Biochemist: The target is an immunoglobulin-like domain-containing protein from the Pseudomonas chlororaphis group. The site is rich in serine and threonine, spread over strands and loops, with little charge. How does an antibody grip a surface whose small polar groups are already well served by water?

The target sequence is: TVSLTATPSVAEGGTVVYTASVTAPVTGSPVVVTLSNGQTITIPVGESSGSVNFTAPNDALAGGSSLSTTITKADGGNYEKLEVSDKPAETSVTDTPDTTTLSLSA

The starting antibody Fv is: VH: EVQLQQSGPELVKPGASVKISCKASGYTFEYYQMNWVKQSHGKSLEWIGDIFPNTDVTSYNQKFKARATLTVDKSSSTAYMELRSLTSEDSAVYYCVKRMLENNYFVGMDVWGTGTTVTVSS VL: DIVMTQSPASLAVSLGQRATISCRASKSVNLAGLDFLHWYQQKPGQPPKLLIYLASKLHSGVPVRFSGSGSGTDFTLNIHPVEEEDVATYYCQHNKRSTATFGSGTKLEIK

Co-folded model of the target and the binder:
Amino acid sequence: TVSLTATPSVAEGGTVVYTASVTAPVTGSPVVVTLSNGQTITIPVGESSGSVNFTAPNDALAGGSSLSTTITKADGGNYEKLEVSDKPAETSVTDTPDTTTLSLSA
Amino acid sequence: EVQLQQSGPELVKPGASVKISCKASGYTFEYYQMNWVKQSHGKSLEWIGDIFPNTDVTSYNQKFKARATLTVDKSSSTAYMELRSLTSEDSAVYYCVKRMLENNYFVGMDVWGTGTTVTVSS
Amino acid sequence: DIVMTQSPASLAVSLGQRATISCRASKSVNLAGLDFLHWYQQKPGQPPKLLIYLASKLHSGVPVRFSGSGSGTDFTLNIHPVEEEDVATYYCQHNKRSTATFGSGTKLEIK
């Protein structure tokens, strides 16, 4: 089973790292994991994980937001059937500190 | 105004191939998955496949996987579908279709192309 | 592979009454807490138009007399009150993961 994790929290405009993992090192051919956002992650032969970067959207609104990403498919490796986890990778996006707060203190 | 303008009708013989174009405008082409849908007589709809223009990653309906090829040209904001080894069962209207994006997922098919009629005759 | 079964195949409803269209998936279309099930309307000579996405969310510009409900495998499109302009064929569709499948369609007529 291929699973997906993500950087748990980033500021707006920050980088989210998506990591795809398998339980044992890949044999045969590399595993290519496709994400719901259209990005791909390659897990090389001999490795158990691979990663790709995603830049979180810049949001000036107060409060937090969340990104959710899933695996849509996985191909490759020396497997008869390569299963993927349904569990989404979640990232909290925190607001950039607001300069308006400084104005109110003055 | 988001628009998907498709190439004109095709009349082809069995065994031939056809390549349909879909020119996108009014949105950032590379950020959205492009889908292709077949509509046969009697109004059944079949999803053929999709492509992510930014990564060229494709997914296909297994029924069409051996005969269909989806490509894009990002510089011209144009998607293409090639369908090979045509039979009379391939006579249909073919649509390119954009999905909307919500919560980082592609969801409903919100913009449909103008449609391309393919007629396969012996 | 998820098979989408629509019922009924055709439906005749009086003006002002409720039309109810069913869509059943052979496997759950829920992923990440969302039901990847969408509804489309198609009038003769036109491409389909999106009505409802993610089971129950109304697409921009669609009248509020259209509503969607259901979860997992069983979904319903409701039209109340039915108006003359609603004569069309209605399709459900899932796009869970890397595949998509349409239902066979339901033709709505006014009786």

Structural biologist: In general, it has to replace that water with well-placed hydrogen bonds and close packing. Nothing here is measured in a lab: every structure and outcome is a computed prediction. Numbering runs sequentially along each chain, rather than by an antibody scheme.

Biochemist: Is VH Ser59Thr, in CDR-H2, predicted to favour binding or disfavour it?

Structural biologist: Neither, it seems. Serine hydrogen-bonds to target Lys73 and so does threonine, which keeps the hydroxyl and adds only a methyl. VH Asn104 gains backbone hydrogen bonds to target Ser36 and Asn37, with no evident benefit overall. The starting design stays.

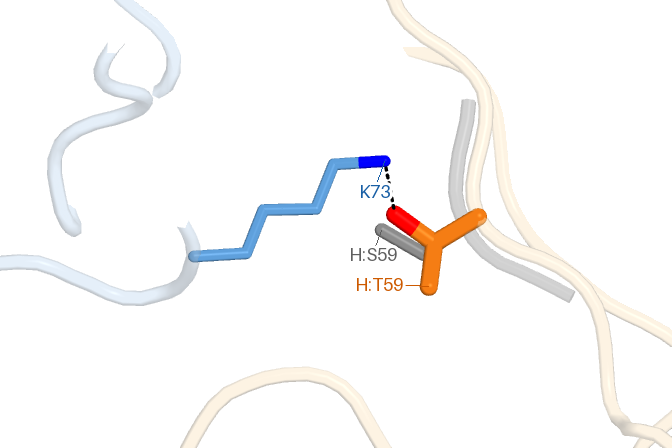
VH Ser59Thr beside target Lys73, with the old side chain gray, the new one orange and target residues blue. These views use one predicted model apiece and draw its polar contacts as dashes; some don't hold up in repeat predictions, and the text doesn't count them.

Biochemist: Is VH Phe52Leu together with VL Asn30Ser predicted to improve on the starting design?

Structural biologist: Yes, an improvement. In CDR-H2, leucine packs against target Gly38 as phenylalanine does, while VL position 30, in CDR-L1, makes no lasting contact either way. VH Asn104 gains the same backbone bonds as in the previous design, so the contacts don't really explain the gain, and neither substitution can take the credit alone. Both carry forward in the best design so far.

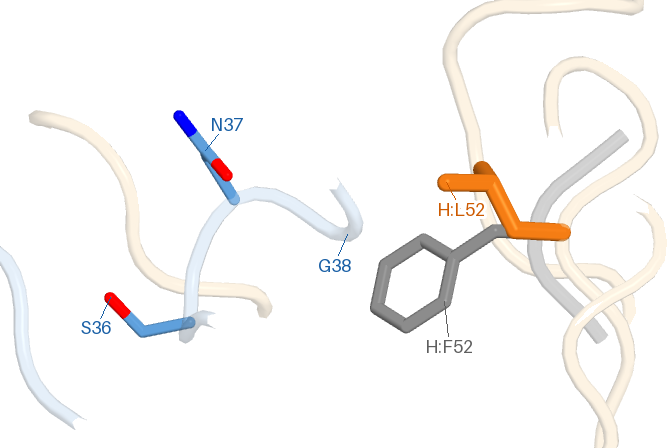
VH Phe52Leu with target Ser36, Asn37 and Gly38.

Biochemist: What do VL Leu31Tyr and VL Ala32Leu together do to predicted affinity?

Structural biologist: They reduce it sharply. In CDR-L1, Leu31 rests against target Thr70 and Asp86, and Ala32 against target Pro88. With both enlarged, the antibody can't be placed reliably. Crowding is plausible, though I can't say which side chain is responsible. Neither is kept.

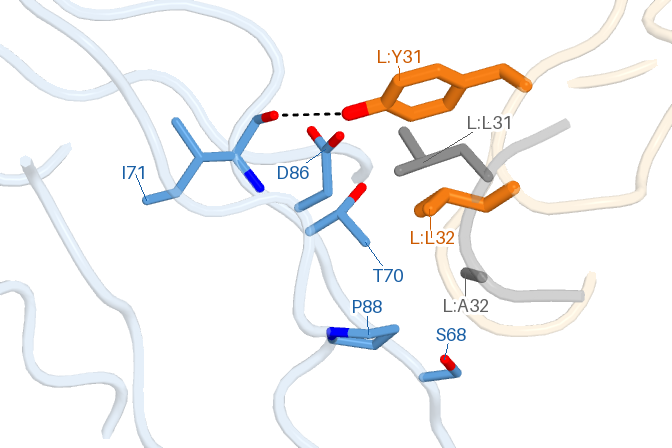
VL Leu31Tyr and Ala32Leu with target Thr70, Asp86 and Pro88.

Biochemist: Does VH Tyr105Arg, in CDR-H3, favour predicted binding or disfavour it?

Structural biologist: It disfavours it. Tyrosine lies against target Ser36, Ser68 and Thr70 and hydrogen-bonds to Ser68. Arginine keeps the first two contacts and bonds to both the side chain and backbone of Ser68, but loses Thr70. Its VH neighbours Asn103 and Phe106 also gain backbone bonds. I infer that extra hydrogen bonds can't replace a flat ring covering this patch. Tyrosine stays.

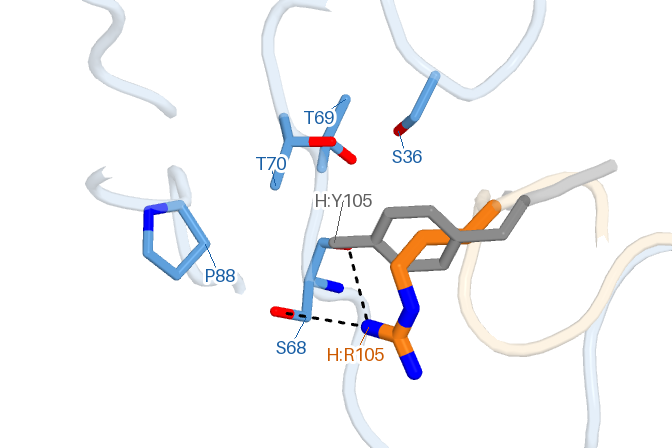
VH Tyr105Arg with target Ser36, Ser68 and Thr70.

Biochemist: Is VL Ser98Asp, in CDR-L3, expected to beat the best design so far?

Structural biologist: Yes, it is an improvement. Serine touches target Thr72 and Lys73, whereas aspartate touches only Lys73, and VL Arg97 also loses its packing with Thr72. A negative charge near the lysine could outweigh those losses, but that is an inference, since no salt bridge appears. Asp98 joins the best design so far.

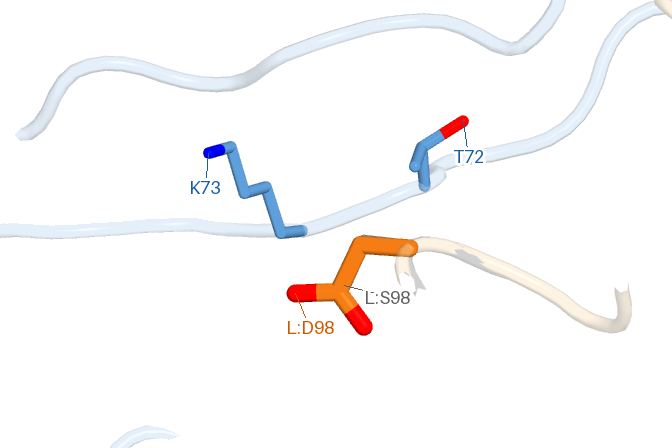
VL Ser98Asp with target Thr72 and Lys73.

Biochemist: What does VL Ala32Val do to predicted affinity?

Structural biologist: It reduces it. Valine still meets target Pro88, as alanine does, but neighbouring VL Leu31 comes away from target Thr70 and Asp86. The branched side chain probably nudges the loop out of place, so alanine is retained.

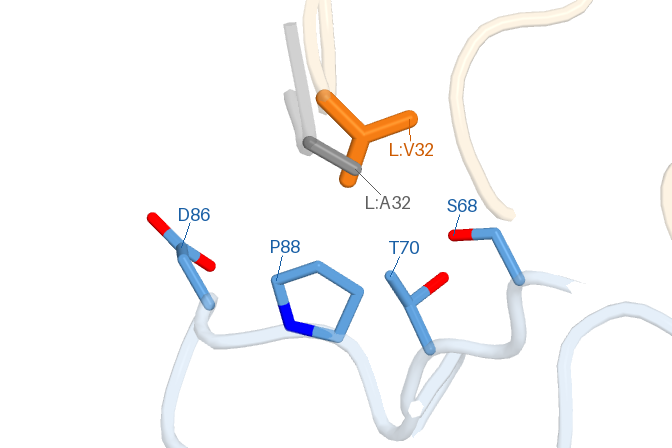
VL Ala32Val with target Thr70, Asp86 and Pro88.

Biochemist: Do VH Val57Ala and VH Asn104His together favour binding in the prediction, or disfavour it?

Structural biologist: They disfavour it. Val57, in CDR-H2, only grazes target Thr34, Gly38, Thr40 and Lys73, and alanine loses even that. Asn104, in CDR-H3, hydrogen-bonds to target Tyr18 and Thr69, while its backbone bonds to Ser36 and Asn37. Histidine keeps all but the Tyr18 bond and adds packing with target Phe54 and Leu67, and VH Asn103 gains a bond to the target Ser66 backbone. Either the missing bond or the lost valine contacts could be the cost. Both substitutions are dropped.

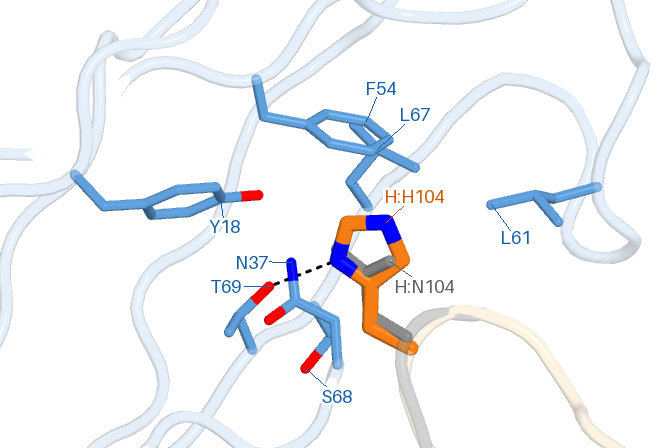
VH Asn104His with target Tyr18, Asn37, Phe54, Leu67 and Thr69.

Biochemist: Is VH Phe106Leu with VL Asp98Ile a predicted improvement on the best design so far?

Structural biologist: No, a long step backward. Phe106, in CDR-H3, leans on target Asn37, and Asp98 on target Lys73. After the change, no dependable binding arrangement emerges. The pair removes an aromatic ring and a charge at once, so their effects can't be separated, and neither goes forward.

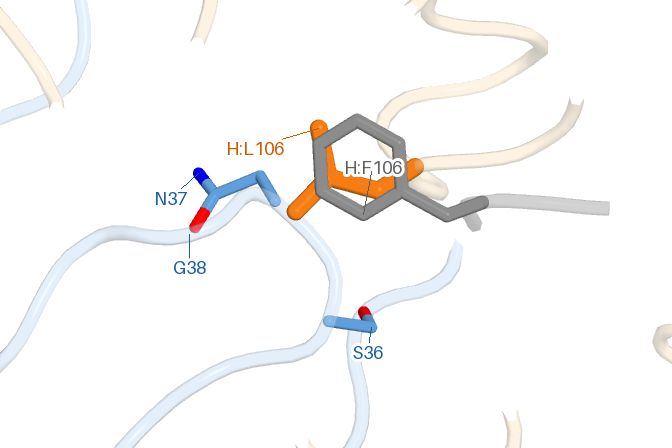
VH Phe106Leu with target Ser36, Asn37 and Gly38.

Biochemist: How do VH Asn104Val and VH Tyr105Leu together affect the expected affinity?

Structural biologist: They lower it greatly, leaving the position of the antibody uncertain. Hydrocarbon side chains can't supply the hydrogen bonds that Asn104 makes to target Tyr18 and Thr69, or that Tyr105 makes to target Ser68. Burying those hydroxyls without partners would probably be costly. Both original residues stay.

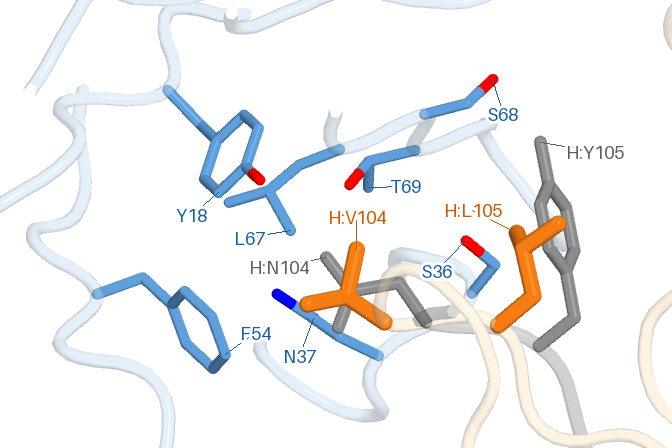
VH Asn104Val and Tyr105Leu with target Tyr18, Ser68 and Thr69.

Biochemist: Does VL Leu31Pro favour modelled binding or disfavour it?

Structural biologist: It strongly disfavours it. Leucine's packing with target Thr70 and Asp86 vanishes, and proline finds no stable replacement. VL Ala32 leaves target Pro88, VL Arg97 loses its bond to the target Ile71 backbone, and VH Ser59 loses target Lys73. New VH contacts with target Gln39, Pro57 and Asp59 suggest that the whole antibody shifts, perhaps because the short, rigid proline distorts CDR-L1. Leucine stays.

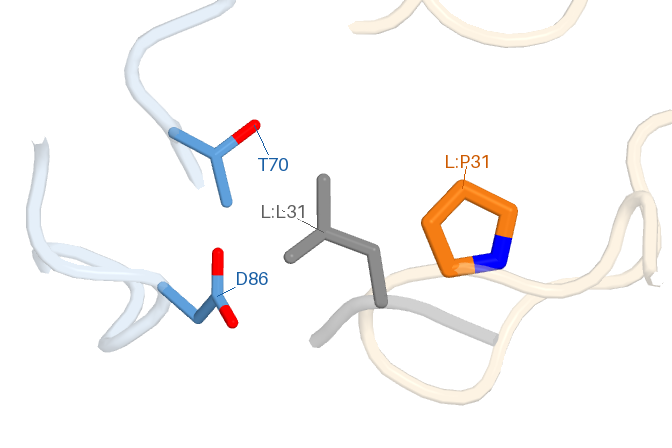
VL Leu31Pro with target Thr70 and Asp86.

Biochemist: Is VH Val57Arg predicted to do better than the best design so far?

Structural biologist: No, far worse. Valine sits lightly against target Thr34, Gly38, Thr40 and Lys73, whereas arginine gives no trustworthy model of the complex. A long, positive side chain may lack room there, or be repelled by the lysine. Valine remains.

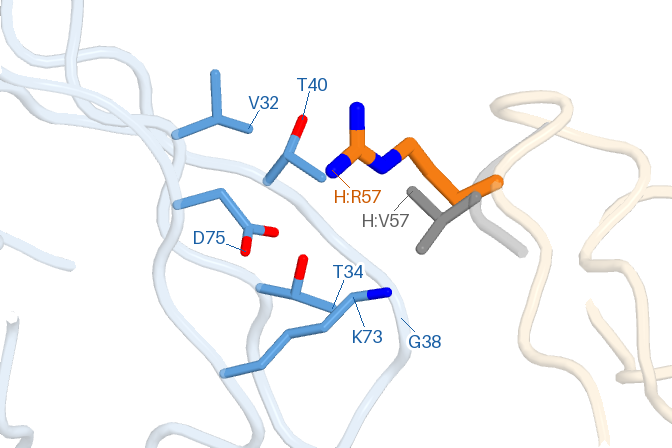
VH Val57Arg with target Thr34, Gly38, Thr40 and Lys73.

Biochemist: What does VL Asp98Phe do to computed affinity?

Structural biologist: It reduces it. Phenylalanine keeps aspartate's contact with target Lys73 and adds Thr72. Serine touches both too, and both residues fare worse than aspartate, which suggests that charge matters more here than covering extra surface. Aspartate is kept.

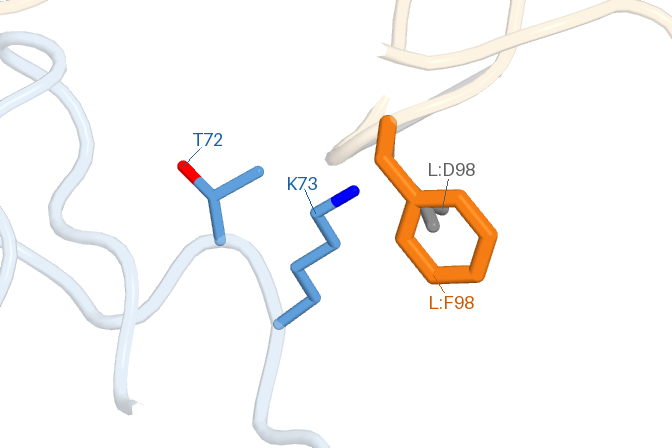
VL Asp98Phe with target Thr72 and Lys73.

Biochemist: Is VH Phe106Pro expected to favour binding or disfavour it?

Structural biologist: It disfavours it heavily. Phenylalanine packs against target Asn37, but proline merely brushes Ser36. Two residues away, VH Asn104 loses its bonds to target Tyr18, Ser36 and Asn37. Proline restricts the backbone and has no amide hydrogen, so it probably bends CDR-H3 out of its binding shape. It is not adopted.

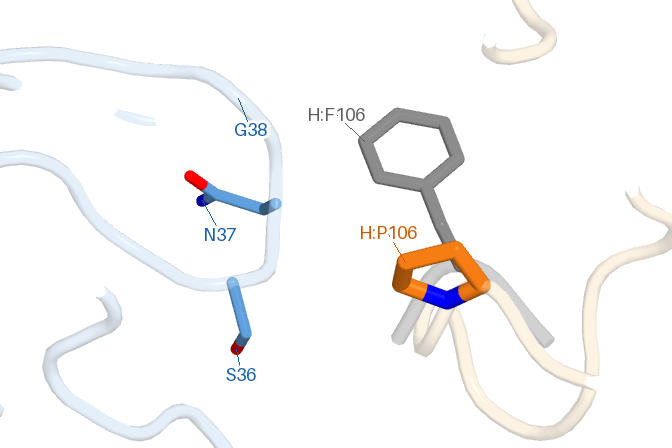
VH Phe106Pro with target Ser36, Asn37 and Gly38.

Biochemist: Is VH Tyr105Leu on its own a predicted improvement on the best design so far?

Structural biologist: No, a large step backward. Leucine hardly reaches target Ser36, Ser68 and Thr70, which tyrosine covers, and the hydrogen bond to Ser68 disappears. VL Arg97 regains target Thr72, to little avail. So this substitution suffices for a large loss without VH Asn104Val. Arginine, with its milder loss, has length and hydrogen bonding, so the position seems to need both, and tyrosine stays.

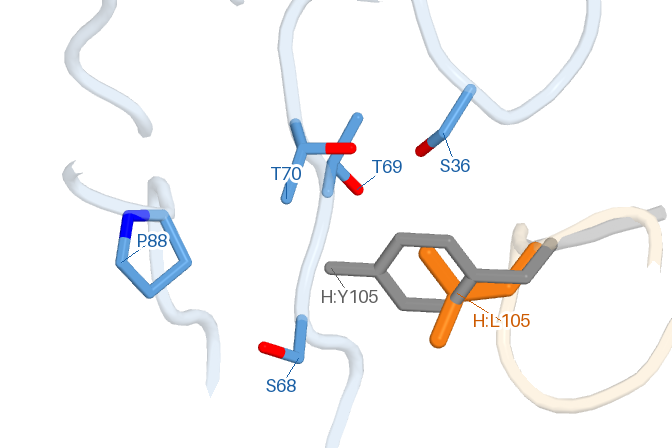
VH Tyr105Leu with target Ser36, Ser68 and Thr70.

Biochemist: What does VH Ser59Arg do to predicted affinity?

Structural biologist: It reduces it severely. Serine hydrogen-bonds to target Lys73, while with arginine the prediction settles on no convincing placement. Since threonine is tolerated, I infer that a small hydroxyl suits the lysine and a bulky group of like charge does not. Serine stays.

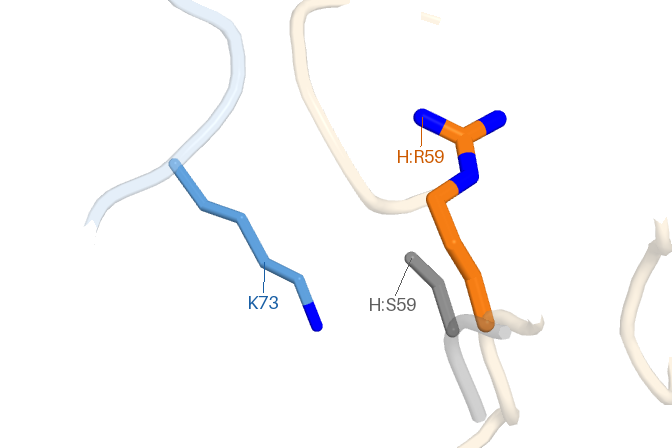
VH Ser59Arg beside target Lys73.

Biochemist: Does VH Leu52Phe favour predicted binding or disfavour it?

Structural biologist: It favours it, and carries forward. Both side chains pack against target Gly38, but with phenylalanine back, the rest of CDR-H2 engages more: VH Asn54 hydrogen-bonds to target Gln39, VH Thr55 packs against target Thr40, and VH Val57 against target Thr34. Glycine leaves its backbone exposed, and a flat ring may seat the loop better there. The earlier gain with leucine may therefore come from its partner, VL Asn30Ser, or the preference may depend on VL Asp98. No design settles that.

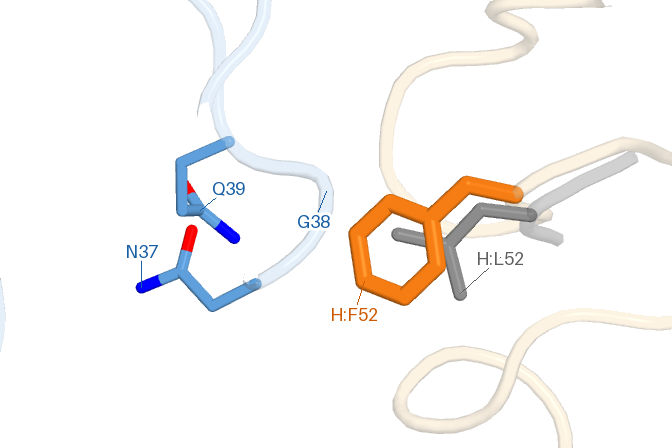
VH Leu52Phe with target Asn37, Gly38 and Gln39.

Biochemist: Which design is best overall?

Structural biologist: That last one. It is predicted to be far better than the start, with a confidently modelled interface, yet differs only by VL Asn30Ser and VL Ser98Asp.

Its sequence is: VH: EVQLQQSGPELVKPGASVKISCKASGYTFEYYQMNWVKQSHGKSLEWIGDIFPNTDVTSYNQKFKARATLTVDKSSSTAYMELRSLTSEDSAVYYCVKRMLENNYFVGMDVWGTGTTVTVSS VL: DIVMTQSPASLAVSLGQRATISCRASKSVSLAGLDFLHWYQQKPGQPPKLLIYLASKLHSGVPVRFSGSGSGTDFTLNIHPVEEEDVATYYCQHNKRDTATFGSGTKLEIK

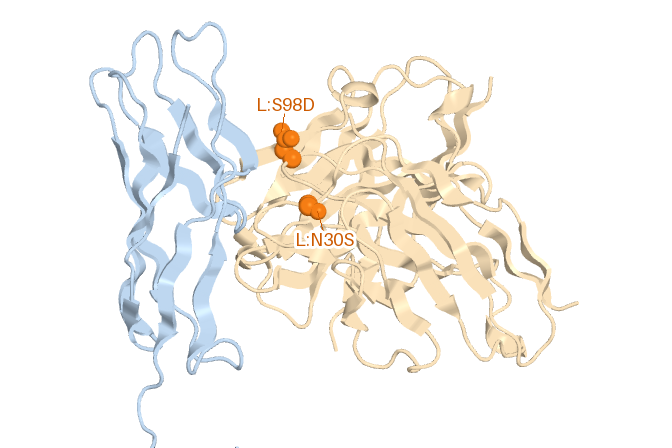
The whole final complex, with the target pale blue, the binder pale orange and the side chains that differ from the start as orange spheres.

Biochemist: So what does this target want from a binder?

Structural biologist: The predictions favour a CDR-H3 that combines hydrogen bonding with aromatic packing: VH Asn104 bonding to target Tyr18 and Thr69, VH Tyr105 covering target Ser36, Ser68 and Thr70, and VH Phe106 against target Asn37. In CDR-H2, they favour VH Phe52 over target Gly38 and a compact valine at VH 57.

Around target Lys73, they favour a small hydroxyl at VH 59 and aspartate at VL 98. VL Leu31 and a small VL Ala32 cover target Thr70, Asp86 and Pro88. VL Arg97 forms a salt bridge with target Asp86, though no substitution tests its worth.

They argue against arginine at VH 57 or 59 near the lysine, proline at VL 31 or VH 106, extra bulk at VL 32, and trading away the tyrosine at VH 105. On this polar surface, the predictions favour side chains that match their partners in shape and chemistry over those that simply add contact.